Side-chain changes in a minibinder against a Cercospora SCP2 domain-containing protein

The surface covered by the binder was a set of β-strands and adjoining loops on an SCP2 domain-containing protein from Cercospora, offering aromatic side chains, acidic groups and exposed backbone. Every structure and binding outcome described here was computed, and none was measured.

Target sequence: MGNLASDNSSTRVFDNIRQTIIDNQDTSQKAIKEIGGIFAFELAGDEGGVWHVDLKESGTVNEGFAPQGKAYDVLFQLEVSDFEQPIDETEGVSNELSSSGRMTVSGKTELAAHLEKVFELGRDMPNFGTL

Starting design, a 94-residue minibinder: MSEEEFEEAFMIAANTLANRILEKAKASGDKKALREAQAAIRELLATLEPSKESFAALLQALIEDDDDPELGKKIRELAKEFGIELEEVEEEEQ

Here is the predicted structure of the unmutated complex.
Amino acid sequence: MGNLASDNSSTRVFDNIRQTIIDNQDTSQKAIKEIGGIFAFELAGDEGGVWHVDLKESGTVNEGFAPQGKAYDVLFQLEVSDFEQPIDETEGVSNELSSSGRMTVSGKTELAAHLEKVFELGRDMPNFGTL
Amino acid sequence: MSEEEFEEAFMIAANTLANRILEKAKASGDKKALREAQAAIRELLATLEPSKESFAALLQALIEDDDDPELGKKIRELAKEFGIELEEVEEEEQ
Repeated sequence: MGNLASDNSSTRVFDNIRQTIIDNQDTSQKAIKEIGGIFAFELAGDEGGVWHVDLKESGTVNEGFAPQGKAYDVLFQLEVSDFEQPIDETEGVSNELSSSGRMTVSGKTELAAHLEKVFELGRDMPNFGTL
Repeated sequence: MSEEEFEEAFMIAANTLANRILEKAKASGDKKALREAQAAIRELLATLEPSKESFAALLQALIEDDDDPELGKKIRELAKEFGIELEEVEEEEQ
């Protein structure tokens, strides 16, 4: 079993978000209505990458800064190691990253208030009561 | 043309260029090249400010990074739509 699988923990988080959206259409439609934005994540480091979560129209998750023909609304830049920390056991991770200077937020920065909801979608067992 | 439409087109161009830089680095299979691409993209995104000059620079970079002549044609049509002047791509003669 690959604890250091080639698709790493950040890929798993984004795959989880995608699957959560697919499996929970009413929850994802609420998220789109309440959040209304395309979230981009640039994860620095050897195992990093760029991912986006479209919670504006399509409810899709893919590599890159935005779906083709679109642009992100908010961009989060951080080290992949900070992203791989235990999101599922720590509330306020987005606040800690932002206040420590380990995460840079640009674009429509008011959307950062929804970042914890986006992280919740990516947990192995999301709590829809908090979404 | 509304300011909102201009800014949207500008950001789409910036995202397109960033995605192309990233895709080429990933296709190389070289993790060092990927890190360099991410650094270049970070500098690009840190200097974004919607203006006709910056939009022209983005479109110019897309043409120069382009290995598809159809993309170059579409970029010039887009520039014309938004009243943006592009310079010719001059590799060997200028």

At the start, the binder's first helix lay along target F65 and the loop from G69 to Y72, with further contacts at V50 and E63. Its second helix reached target D46, F65 and Y72. Each mutant carried one change and was compared with the working design, the best found up to that point.

(1) I41→K, in the second helix, was predicted to weaken binding greatly. The isoleucine had rested against target F65, whereas the lysine mutant could not be placed on the target with confidence. A long, charged side chain was probably a poor fit beside that ring, even with the acidic target E42 nearby.

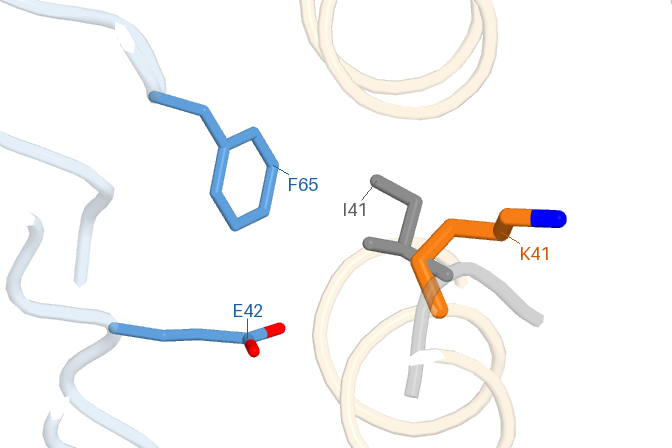
I41→K beside target E42 and F65, with the old side chain in gray, the new one in orange and target residues in blue. In every panel, a dashed line is a polar contact in that particular model; the text counts only contacts that most of the models share.

(2) R42→Y, in the second helix, left the modelled interaction essentially unchanged. The arginine had only grazed target E42, A44 and Q77. Tyrosine lay against target Q77 and T104, and binder L45 reached target L75, but the added contact brought no clear advantage and the change was not kept.

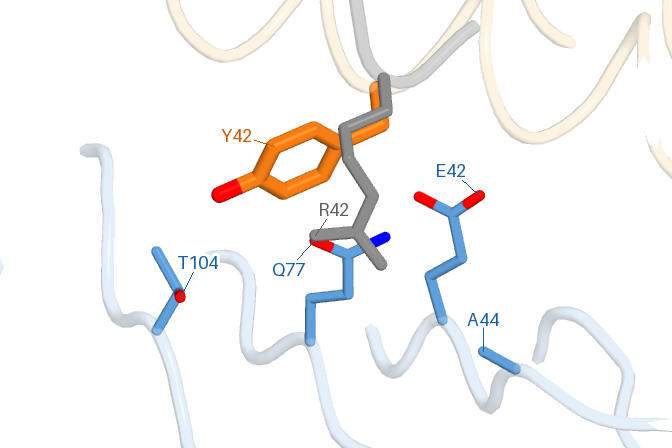
R42→Y with target E42, A44, Q77 and T104.

(3) N15→D, in the first helix, was expected to hurt. Asparagine had touched target A71 and Y72 and hydrogen-bonded to the Y72 backbone. Aspartate sat against target F65 and Y72 without that bond, plausibly because a carboxylate has no hydrogen to donate. The binder also gained salt bridges to target D46 and E79, while losing its contacts with V50, E63 and the F65 backbone.

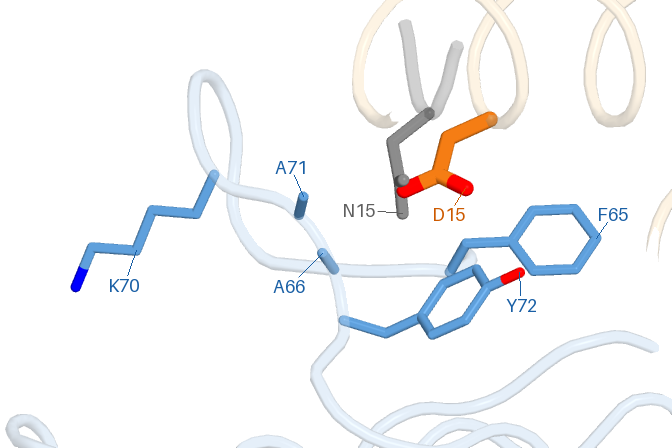
N15→D with target F65, A66, K70, A71 and Y72.

(4) L48→E made no appreciable difference to predicted binding. This leucine, in a binder loop, had only brushed target Y72, and the glutamate made no lasting contact. The position appeared peripheral, and leucine stayed.

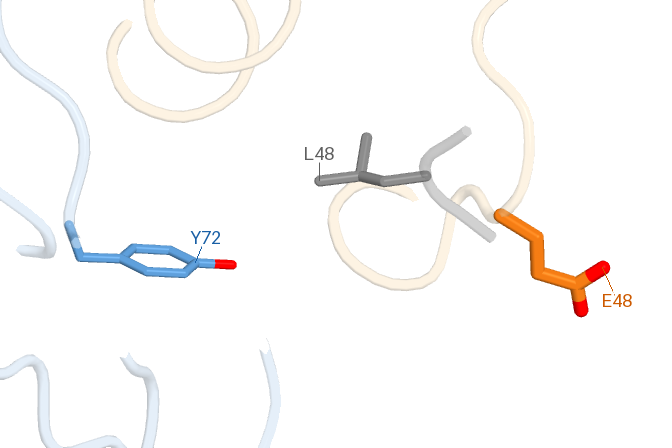
L48→E near target Y72.

(5) R42→Q was expected neither to help nor to hurt. Like arginine, glutamine merely skimmed target E42 and Q77, and binder L45 again reached target L75. Together with the tyrosine mutant, this suggested that the starting design depended little on a positive charge here.

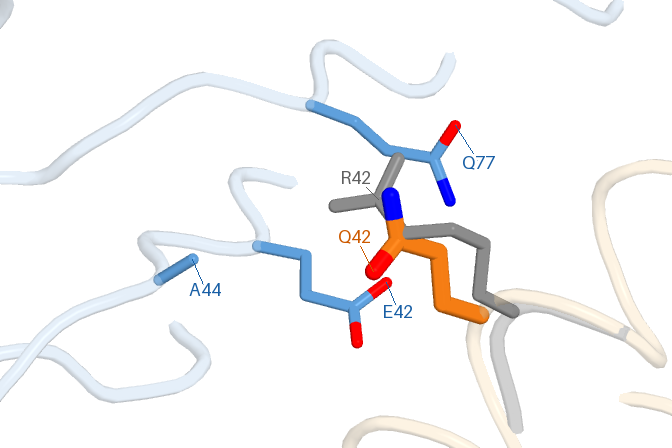
R42→Q with target E42, A44 and Q77.

(6) With N15→Q, the modelled interaction got stronger, and this mutant became the working design. Glutamine kept the hydrogen bond to the backbone of target Y72, added one to the backbone of K70, and lay against F65 and Y72. Its extra methylene probably let the amide reach further along the loop. Binder I12, K31 and R35 picked up contacts with target A71, D46 and G45, respectively. The contacts with target V50, E63 and the F65 backbone disappeared, as they had with aspartate, so their loss was unlikely to explain either outcome.

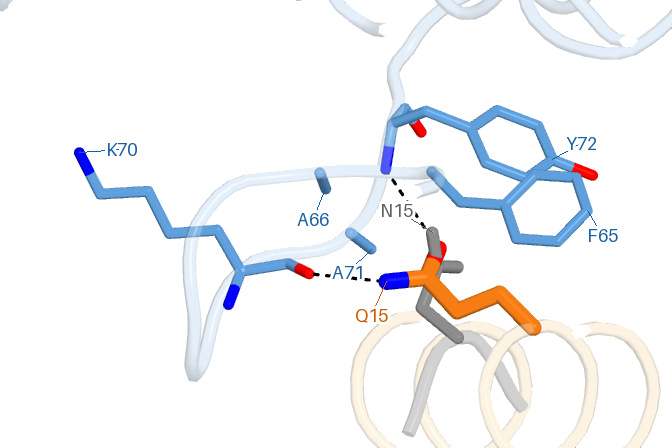
N15→Q with target F65, A66, K70, A71 and Y72.

(7) The I41→L mutant was expected to be a much weaker binder. In the working design, isoleucine sat against target E42; leucine hardly reached F65, and the binder moved on the target. Some of the starting contacts returned, but binder M11 left target Y72 and binder Q15 lost its bond to the K70 backbone. Since the two residues are isomers, shape seemed responsible, perhaps the branch at isoleucine's β-carbon.

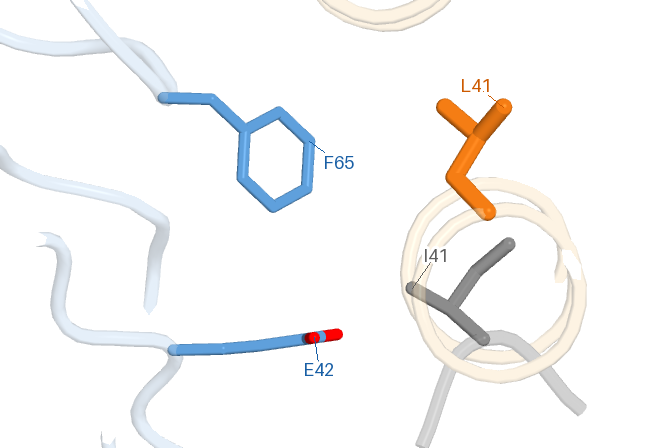
I41→L with target E42 and F65.

(8) Q38→R, in the second helix, was predicted to bind far more weakly. Glutamine had nestled against target A44 and hydrogen-bonded to the backbone of G45. No reliable arrangement of the complex emerged with arginine, which may have been too large for this close approach to the target backbone.

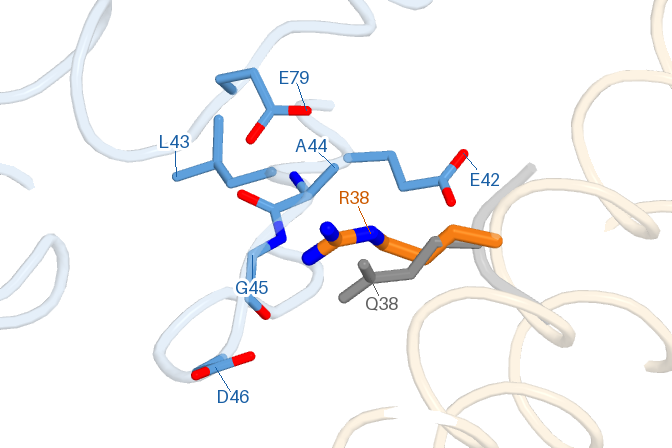
Q38→R, laid onto the earlier design's pose, with target E42, L43, A44, G45, D46 and E79.

(9) M11→A, in the first helix, made the modelled interaction much weaker. Methionine had leaned on target Y72, while alanine made only a glancing contact with A71. The hydrogen bonds from binder Q15 to the target K70 backbone and from binder R42 to target T104 also went. A long side chain against the tyrosine apparently helped to steady the wider interface.

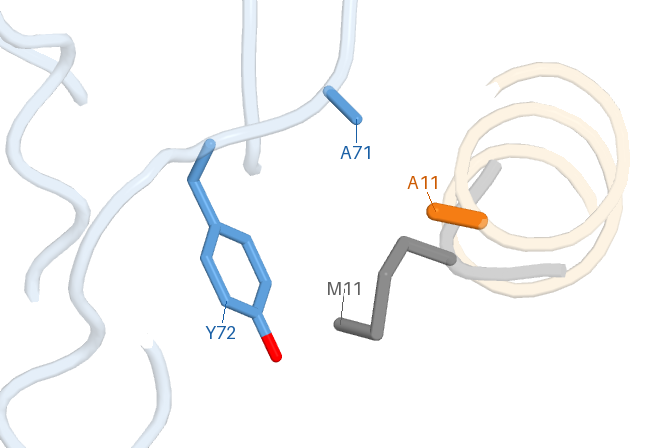
M11→A with target A71 and Y72.

(10) A46→L, in the second helix, was predicted to bind about as tightly as the working design. Alanine had lightly touched target Q77, T104 and S106, and leucine settled against T104. There was evidently room for a larger residue but little to gain from it, and alanine was retained.

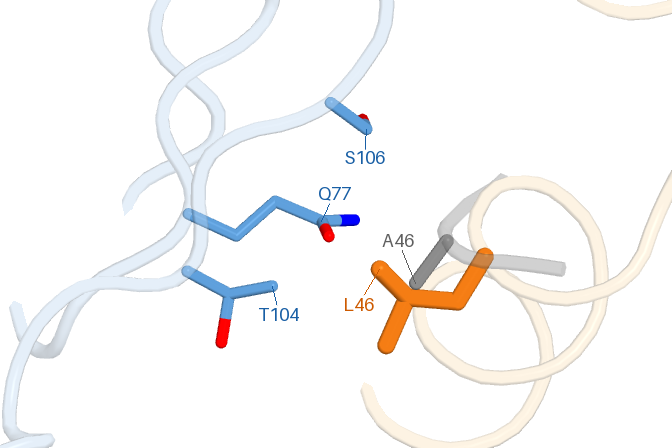
A46→L with target Q77, T104 and S106.

(11) L34→P was expected to hurt severely. Leucine had only fleeting contact with target G45 and D46, and proline had none that persisted. The likelier cause was distortion of the second helix, since proline lacks the backbone NH needed for helical hydrogen bonding. Consistent with this, nearby binder K31 no longer rested on target D46, and binder M11 and Q15 lost their holds on target Y72 and K70, respectively.

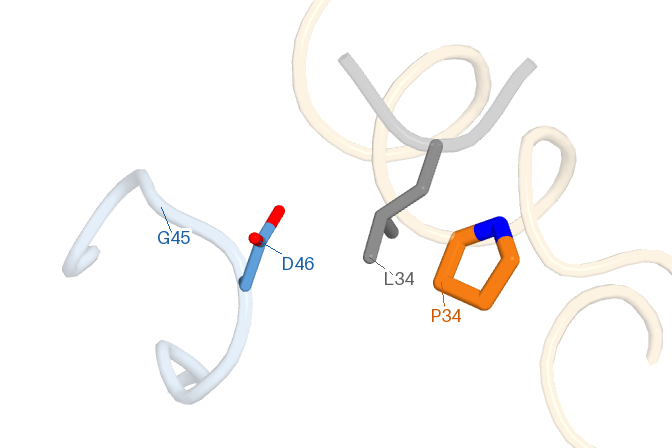
L34→P with target G45 and D46.

(12) The I41→T mutant was predicted to bind more tightly, and it replaced the working design, carrying Q15 forward. Where isoleucine had simply touched target E42, threonine hydrogen-bonded to it, and the backbone of binder R42 gained a bond to target Q77. Threonine keeps the β-branch that lysine and leucine lack and adds a hydroxyl suited to a carboxylate, which could account for the gain.

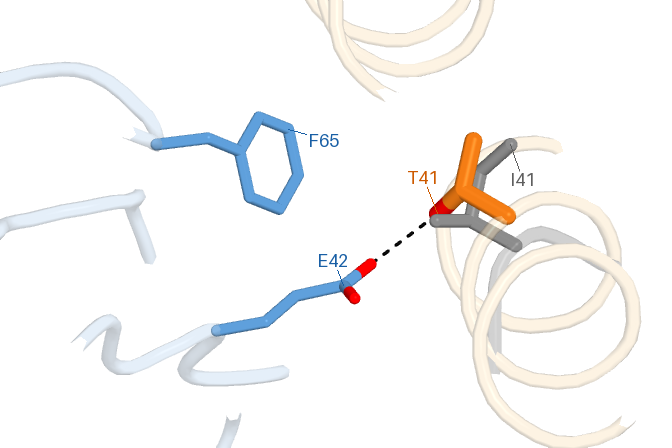
I41→T with target E42 and F65.

(13) After L45→V, in the second helix, the modelled interaction got weaker. Both residues contacted target F65 and L75, and the valine's backbone even formed a hydrogen bond to Y72. However, binder K31 lost its salt bridge to target D46, binder R42 its bond to the Q77 backbone, and binder N19 its contact with F65. The shorter side chain may have reached the hydrophobic patch only at a cost to the fit elsewhere.

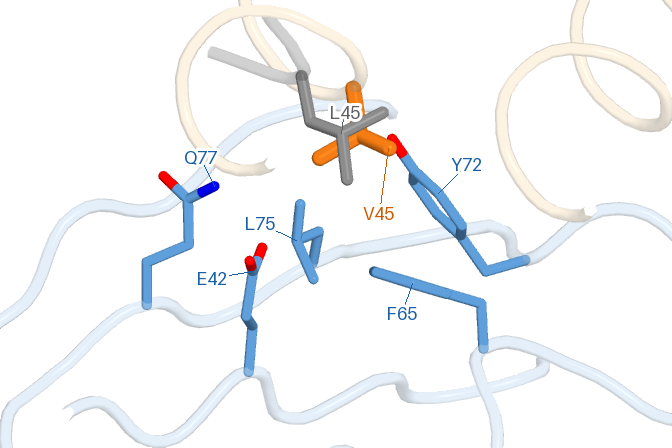
L45→V with target E42, F65, Y72, L75 and Q77.

(14) Q38→R, now made alongside T41, was expected to hurt greatly once more. Arginine preserved the hydrogen bond to the backbone of target G45 but not glutamine's contact with A44. Binder K31 lost target D46, and binder Q15 lost the K70 backbone. The hydrogen bond alone thus seemed insufficient without a side chain of the right size.

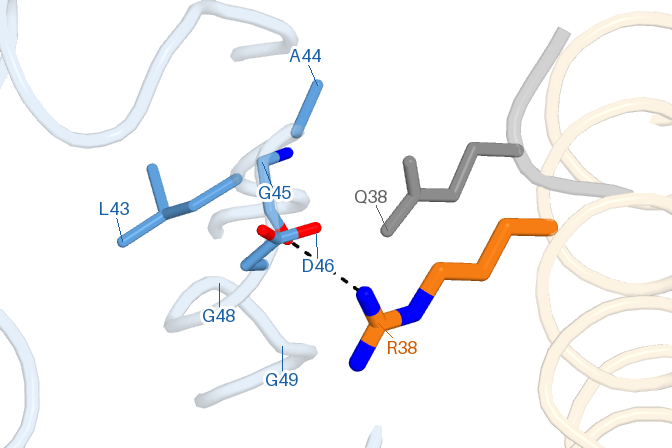
Q38→R with target L43, A44, G45, D46, G48 and G49.

(15) T41→A gave what was expected to be a far weaker binder. Alanine could not hydrogen-bond to target E42 and instead met F65 as the binder slid to a different position. Binder M11, I12 and Q15 lost contacts with target Y72, A71 and K70, respectively. Small size alone therefore did not appear to explain threonine's advantage.

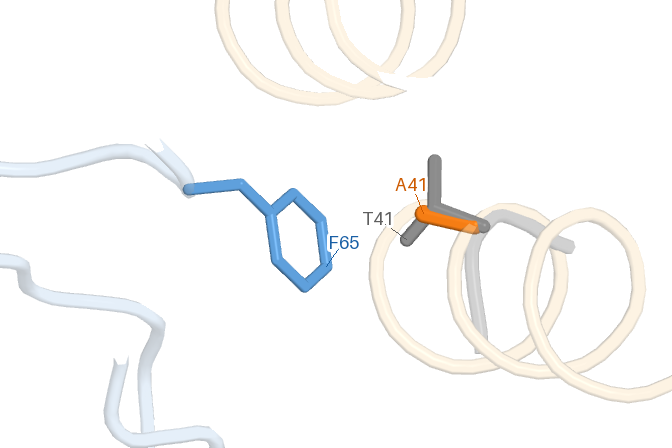
T41→A with target F65, the old binder laid onto the new pose.

(16) The M11→R mutant was predicted to bind more weakly. Arginine kept the contact with target Y72 and added A71, but binder R42 lost its hydrogen bond to target T104. The local contacts did not explain the decline. With the earlier alanine result, it suggested a preference for a side chain both long and nonpolar.

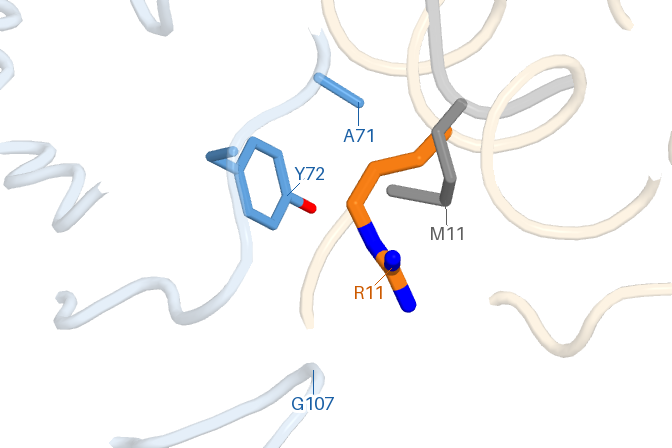
M11→R with target A71, Y72 and G107.

(17) L71→I, in the binder's fourth helix, had no evident effect on the modelled interaction. Neither residue engaged the target, and the conservative change was not adopted.

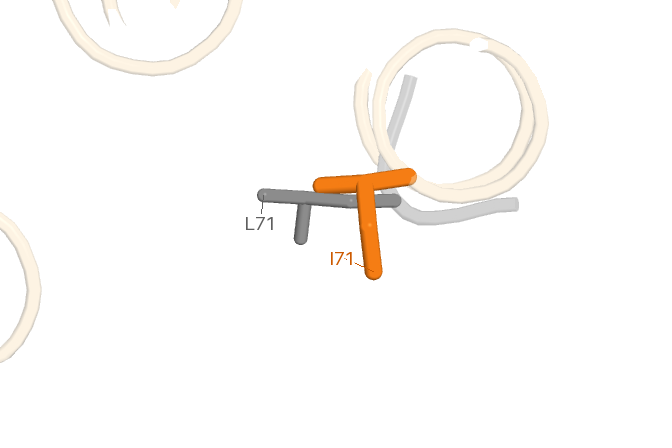
L71→I, with no target residue close enough to be drawn.

(18) E92→P left predicted binding much as it was, and was not kept. The position lay in a loop near the binder's C-terminus, out of contact with the target before and after, where proline presumably had no helix to disturb.

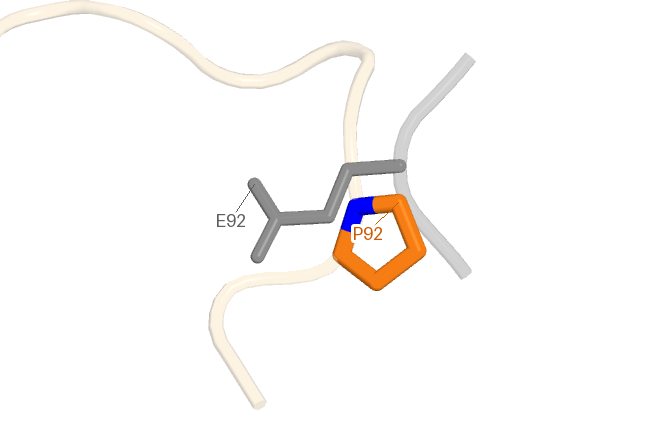
E92→P, with no target residue near enough to be shown.

The best design overall was mutant 12, combining N15→Q and I41→T. It was predicted to bind more tightly than the starting design, and its interface was modelled with confidence.

Final sequence: MSEEEFEEAFMIAAQTLANRILEKAKASGDKKALREAQAATRELLATLEPSKESFAALLQALIEDDDDPELGKKIRELAKEFGIELEEVEEEEQ

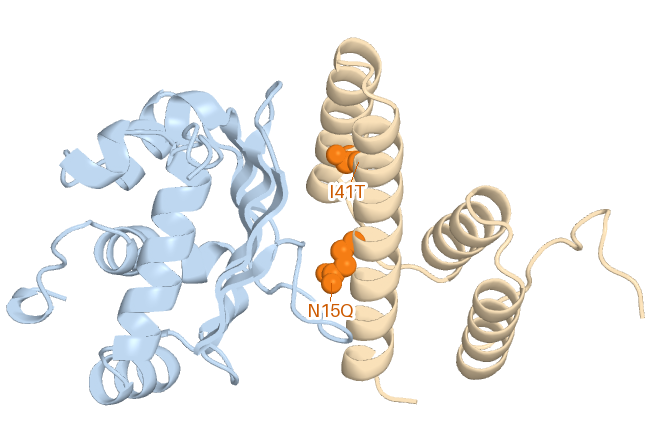
The whole final complex, with the target in pale blue, the binder in pale orange and the side chains that differ from the start as orange spheres.

For this target, the predictions favored well-placed neutral hydrogen-bonding groups alongside hydrophobic contacts. The preferred polar residues were glutamine at binder position 15 for the backbone of target K70 and Y72, glutamine at 38 for target A44 and G45, and threonine at 41 for target E42. The preferred nonpolar residues were methionine at 11 for target Y72 and leucine at 45 for target F65 and L75.

Other contacts in the final model were less well tested. Binder A18, N19 and L22 covered target F65, while binder K31 and R35 formed salt bridges with the acidic patch of target D46 and E79. Binder R42 hydrogen-bonded to target Q77 and T104, although it had been replaceable in the starting design.

The predictions disfavored the charged replacements tried at binder positions 11, 15, 38 and 41, shorter side chains at 11 and 45, leucine or alanine at 41, and proline within the second helix at 34. The changes tried at 46, 48, 71 and 92, at the edge of the interface or outside it, offered no predicted benefit.